The target is a DUF4276 family protein from Thiodictyon.

Target sequence: MSRQVRAVVLCEDRAHWHFARAFLVACGWNERQLASGIAPTAKGAAEQWVRDTFPGELRTYRRKASERICLIVIIDGDRQGVETRIKALEAANQRQPTEHVAIFVPCRNIETWVGYLSGLPVDETTAYNQLKKGHSRAKPAVVLADHCTQHRPLADAPPSLIAACTEWALRLADLR

Starting nanobody (VHH), numbered sequentially along the chain: EVQLVESGGGLVQAGGSLRLSCVASGIDIDDRVIAWYRQPPGNERDWVATIAGGYTRLADSVKGRFTVSRDNAKNTLYLQMNSLEPEDTATYYCWDRSSSIWGQGTLVTVSS

The predicted pose of the binder on its target:
């Protein structure tokens, strides 16, 4: 019997959601236990919506902490960078290190991760908007899940992607 | 039954080094999320570091000075503390997230 682990995935758009879902399923999670909180607005407002919504979702997580639940946030760094995004998310309400609350921040946007995991050379300053069309999120997410769960090194990977495996291991992996 | 036993604490001069040990029984440390915490005199417990398999994370206050490692054959975690400062004075604890079990702690005193 699979564990009764529920995950809420708070994110900017369906590209984030599809990547997260495929990643978690490849890690062995039950898709029926995953819920999305996708920003209802497109583009420039989506990041702000995630930031504004996070404190409330953290409080909800805490009220249900006796259950097997986690909160997962995906937010692009854009031009602000990883640390700035994390600090902004936590400005009103900070995570405790012991909580199953994971924050994933592609340094520029998630297309950097998709490119790297598809075998392309990437950097963390280019937007790679050309990778939004015709590129599946599922296969790169499965590749990442294999690396993170098998502790396989990500050779020459973007630092934000290496941090994603670390965040998974430290915040979520023990919920399997 | 899960047990965590810390050792290696002591008195050390500022700028010195210590290595703390956390010996686990009743679990395999390779399968667990284990954290180091410290409690300065008269203060709350502060998070120091977490290890899960091959992944580690350190608090900003100790980055570059502390490292975490393990010896799976001895089922033991280590906290290597370098460039110690008086502010590092605390009782250091291991904590296993899955069981919520704490060790008894080991005292580190850093004199100026």
């Amino acid at each position: 019997m699979s564990r009764q682990v529920r995950a809420v995935v708070l994110c900017e758009d369906r590209a984030h959601w599809h990547f997260a879902r495929a990643f978690l399923v490849a890690c062995g999670w039950n898709e029926r236990q995953l819920a999305s909180g996708i920003a209802p607005t497109a583009k420039g407002a989506a990041e702000q919506w995630v930031r504004d919504t996070f404190p409330g979702e953290l409080r909800t997580y805490r009220r249900k902490a006796s259950e097997r639940i986690c909160l997962i946030v995906i937010i692009d760094g854009d031009r602000q960078g990883v640390e700035t995004r994390i600090k902004a998310l936590e400005a009103a309400n900070q995570r405790q290190p012991t909580e199953h609350v994971a924050i994933f921040v592609p340094c520029r946007n998630i297309e950097t991760w998709v490119g790297y995991l598809s075998g392309l050379p990437v950097d963390e300053t280019t937007a790679y908007n050309q990778l939004k069309k015709g590129h599946s999120r599922a296969k790169p997410a499965v590749v990442l899940a294999d690396h993170c769960t098998q502790h396989r090194p990500l050779a020459d990977a973007p630092p934000s992607l290496i941090a994603a495996c670390t965040e998974w291991a430290l915040r979520l992996a023990d919920l399997r | 039954e899960v047990q965590l036993v810390e050792s290696g604490g002591g008195l050390v001069q500022a700028g010195g080094s210590l290595r703390l040990s956390c010996v686990a029984s009743g679990i395999d440390i390779d399968d667990r999320v284990i954290a180091w915490y410290r409690q300065p005199p008269g203060n709350e417990r502060d998070w120091v570091a977490t290890i899960a398999g091959g992944y580690t994370r350190l608090a900003d206050s100790v980055k570059g000075r502390f490292t975490v490692s393990r010896d799976n054959a001895k089922n033991t975690l280590y906290l290597q503390m370098n460039s110690l400062e008086p502010e590092d004075t605390a009782t250091y604890y291991c904590w296993d997230r899955s069981s919520s079990i704490w060790g008894q702690g080991t005292l580190v005193t850093v004199s100026s």

All structures and binding changes here are computed rather than measured, with each variant judged by how a structure prediction model scores its interface.

## Variant 1: R57->L

R57->L, in the binder's CDR2, is predicted to impair binding. In the parent sequence, this arginine forms a salt bridge with target E167 and rests against L170, although it also lies near the like charge of R171. Leucine cannot pair with either charged neighbor, which may be why the model finds no reliable placement for the variant.

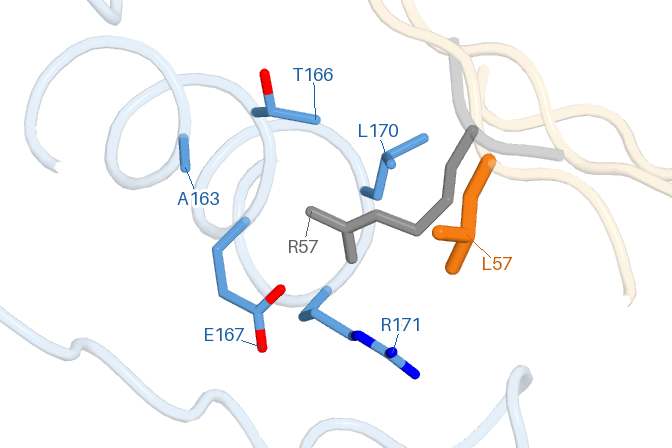
R57->L near target E167, L170 and R171, with the old side chain in gray, the new one in orange and target residues in blue. Here and below, any dashes link polar atoms that lie close in one sampled model; some don't hold up in repeat predictions, and the text doesn't count them.

## Variant 2: R57->I

With R57->I, predicted affinity falls sharply. Isoleucine also gives up the salt bridge to target E167, and the binding mode is again uncertain. Together, the two substitutions suggest that a hydrophobic side chain beside target L170 is not enough at this position. The parent sequence keeps its arginine.

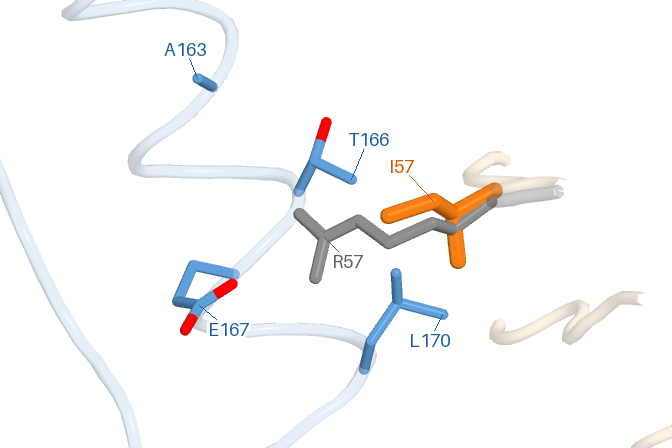
R57->I beside target T166, E167 and L170.

## Variant 3: R97->E

The CDR3 edit R97->E is far inferior by the score. Binder R97 donates hydrogen bonds to the backbone of target T98 and L170, lies against T98 and H100, and pairs with D174. Glutamate cannot donate those bonds and would probably repel D174. No dependable complex emerges, and the edit is dropped.

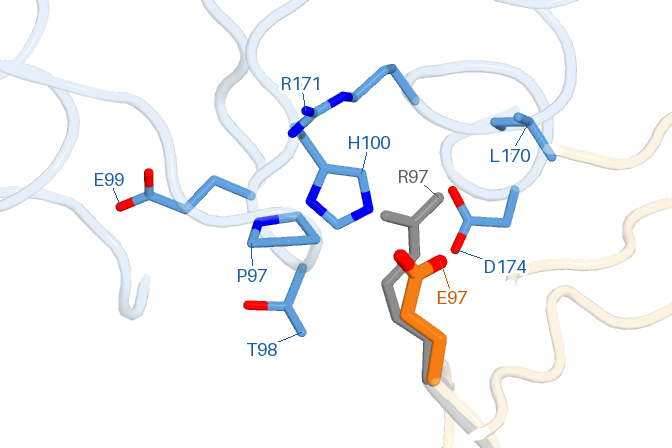
R97->E laid onto the parent's pose, near target T98, H100, L170 and D174.

## Variant 4: G54->I

G54->I, in CDR2, is predicted to improve binding. Glycine only grazes target H151, whereas isoleucine packs against both H151 and P153. The rings of these two loop residues offer a surface for a nonpolar side chain, and covering it seems to outweigh the loss of binder Y55's contact with H151. This variant becomes the parent sequence.

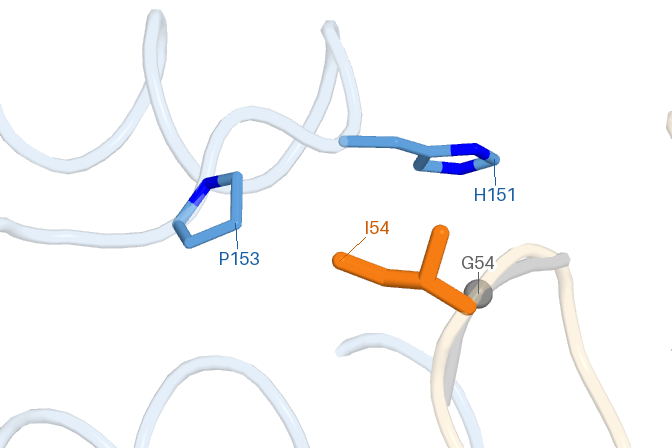
G54->I beside target H151 and P153.

## Variant 5: I51->L, Y55->Q, W95->F

Combining I51->L, Y55->Q and W95->F is predicted to diminish binding greatly. In the parent, binder I51 scarcely reaches target L170, Y55 lies across the helical residues C165, T166 and A169, and W95 sits against T98. The variant cannot be placed with confidence. Losing the broad tyrosine ring is a plausible cause, but the three edits cannot be separated, and none is kept.

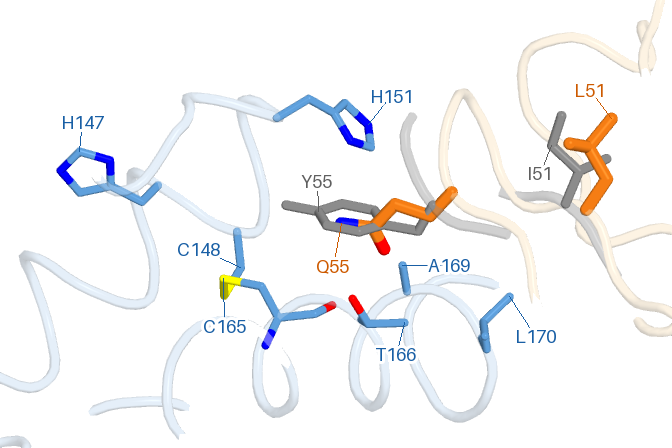
Y55->Q and I51->L near target C165, T166, A169 and L170.

## Variant 6: V33->T, T50->M, R57->E

Predicted affinity rises with V33->T, T50->M and R57->E together. Binder E57 keeps the contact with target L170 and forms a salt bridge with R171, the residue whose charge the old arginine probably opposed. With E167 and R171 both nearby, either charge at position 57 can find a partner, which leucine and isoleucine could not.

The longer M50 reaches target T98 as well as L170. In CDR1, T33 only brushes target A169, L170 and D174, where valine packed against D174. The charge reversal and the extra reach are both reasonable explanations, but neither is isolated. All three edits enter the parent sequence.

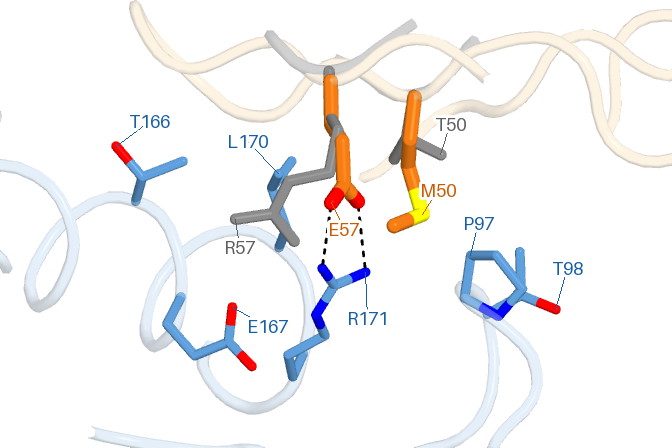
R57->E and T50->M among target T98, E167, L170 and R171.

## Variant 7: I34->M, M50->T

The pair I34->M and M50->T is inferior by the score. Binder position 34 has no consistent target contact with either side chain. At position 50, threonine still meets target L170 but no longer reaches T98. That fits a benefit from methionine's length, although an indirect effect of I34->M remains possible. The parent sequence stands.

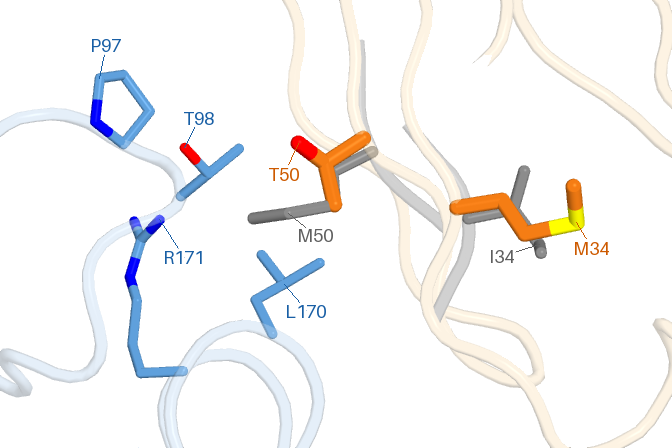
M50->T and I34->M, with target P97, T98, L170 and R171.

## Variant 8: R97->M

R97->M leaves predicted affinity about the same. The binder loses arginine's salt bridge to target D174 and its hydrogen bonds to the T98 and L170 backbone, while methionine packs against T98, H100 and D174. Meanwhile, binder T33 gains hydrogen bonds to the target's A169 backbone and to D174, and settles against L170. These gains may offset the losses, so a positive charge appears dispensable at position 97. The edit is not adopted here.

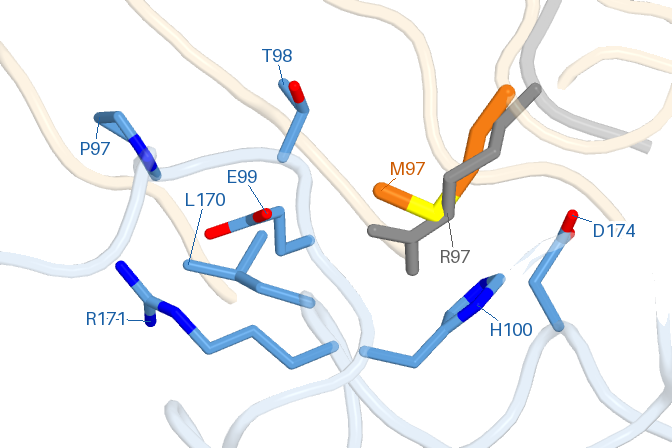
R97->M near target T98, H100, L170 and D174.

## Variant 9: I54->S

I54->S is predicted to impair binding severely. The binder's isoleucine rests on target H151 in the parent, while the small, polar serine makes no lasting contact. The direction agrees with the earlier gain from replacing glycine, though one lost contact hardly explains the size of the drop. Isoleucine stays.

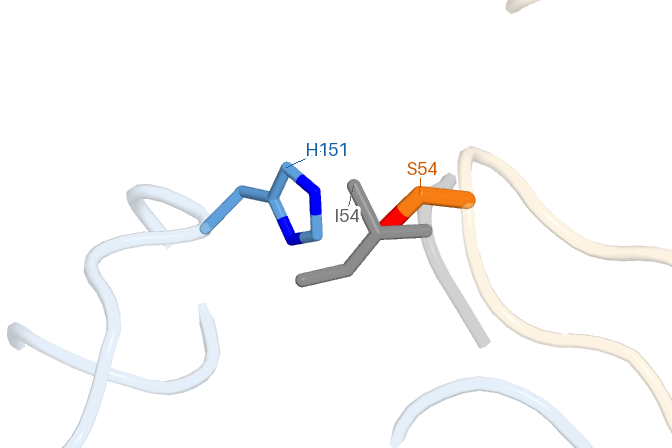
I54->S beside target H151.

## Variant 10: S98->N

By the score, S98->N in the binder's CDR3 is about level with the parent sequence. Serine and asparagine each make only marginal contact with target D174, so exchanging one small polar group for another changes little. Serine is retained.

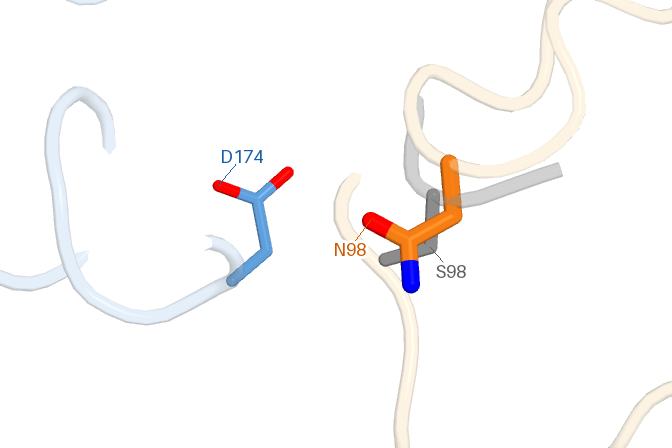
S98->N beside target D174.

## Variant 11: A52->I

Predicted affinity falls with the CDR2 edit A52->I. Both side chains pack against target A169 and L170, so the contacts alone do not explain the result. Alanine may already fill the space against this helix, leaving little room for a branched side chain. The parent keeps A52.

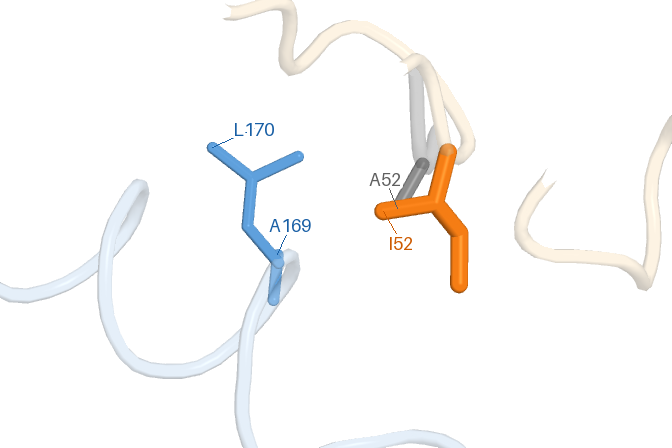
A52->I against target A169 and L170.

## Variant 12: I51->V, Y55->A, R97->S

Together, I51->V, Y55->A and R97->S are predicted to diminish binding substantially. Binder I51 has only a faint contact with target L170 to lose. Alanine, however, removes the ring that covers target C165, T166 and A169, and serine is probably too short to reproduce arginine's bonds to T98, L170 and D174. The model gives no trustworthy pose, the loss cannot be assigned to one edit, and all three are discarded.

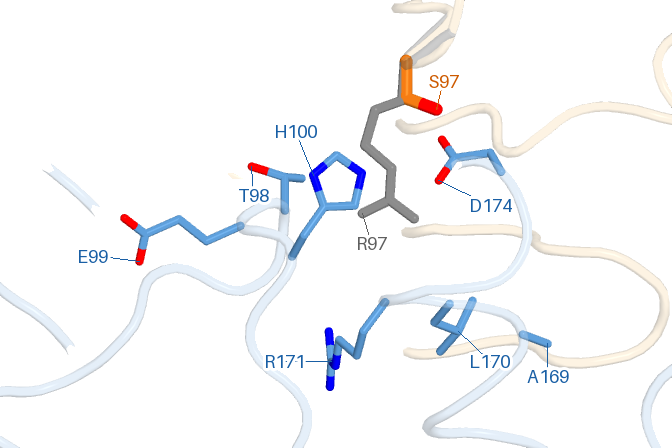
R97->S laid onto the parent's pose, near target T98, H100, L170 and D174.

## Variant 13: I54->Y, R97->T

The variant with I54->Y and R97->T is markedly inferior by the score. Binder Y54 packs against target H151, as isoleucine does. T97 makes a hydrogen bond to target D174 but gives up arginine's salt bridge, backbone bonds, and packing against H100 and R171. Since methionine was tolerated, inadequate reach at position 97 is a likelier explanation than charge alone, though the tyrosine may contribute too. Neither edit carries forward.

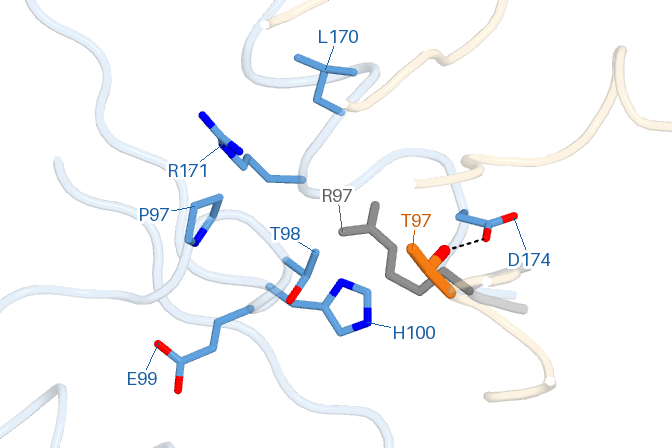
R97->T near target T98, H100, R171 and D174.

## Variant 14: R97->M, S100->R

R97->M with S100->R, both in CDR3, is predicted to boost binding. Binder M97 again trades arginine's polar bonds for packing against target T98 and H100. Binder T33 now packs on target L170 and hydrogen bonds to the backbone of A169 and L170.

R97->M alone made little difference on this same parent, which points to S100->R, either by itself or in concert with methionine. Yet binder R100 only skims target A65, where serine had no regular contact, so its contacts do not account for the gain. Both edits join the parent sequence.

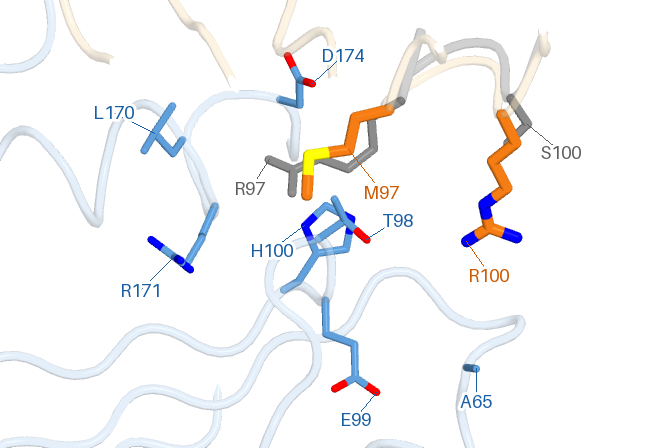
R97->M and S100->R, with target A65, T98, H100 and D174.

## Variant 15: D30->S, I54->G, M97->R

Predicted affinity falls when D30->S, I54->G and M97->R are combined. Binder position 30 loses a slight contact with target H151, and position 54 loses its packing against P153. The restored R97 bonds to the target backbone at T98, L170 and R171, and to H100 and D174, but binder T33 loses its hold on A169 and L170.

Losing I54 fits the earlier results, and R97 and T33 may compete for the same stretch of backbone, though neither effect is isolated. The parent sequence is unchanged.

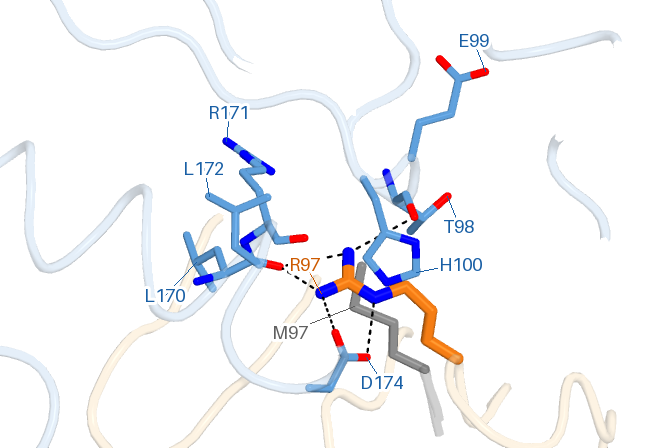
M97->R near target T98, H100, L170, R171 and D174.

## The resulting design

The best design is variant 14, carrying V33->T, T50->M, G54->I, R57->E, R97->M and S100->R. It is far superior to the start by the score, although its predicted interface is only moderately confident.

Final sequence: EVQLVESGGGLVQAGGSLRLSCVASGIDIDDRTIAWYRQPPGNERDWVAMIAGIYTELADSVKGRFTVSRDNAKNTLYLQMNSLEPEDTATYYCWDMSSRIWGQGTLVTVSS

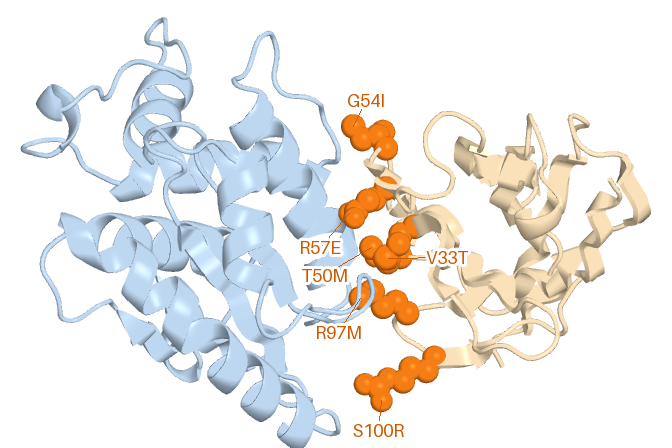
The final complex, with the target in pale blue, the binder in pale orange and side chains that differ from the start as orange spheres.

## What the predictions favor

The modelled interface centers on the target helix around L170. The predictions favor a small side chain at binder position 52 against A169 and L170, and a nonpolar one such as isoleucine at 54 for the H151 and P153 loop. Binder Y55 covers target C165, T166, A169 and L170, although it was only ever replaced alongside other edits. Position 57 appears to need a charge, with glutamate pairing with target R171 in the best design.

The target's P97 to H100 loop provides a second patch, met by binder Y37, W47, M50, W95 and M97. Long side chains appear to suit positions 50 and 97, with methionine or arginine workable at 97. Alongside M97, binder T33 supplies hydrogen bonds to the helix backbone, and binder S98 bonds to target D174. Binder R100 is favored in this setting for reasons that remain unclear.

The predictions argue against leucine or isoleucine at binder position 57, extra bulk at 52, glycine or serine at 54, and glutamate at 97 near target D174. On the weaker evidence of combined edits, they also discourage removing the ring at 55 or shortening the side chains at 50 and 97.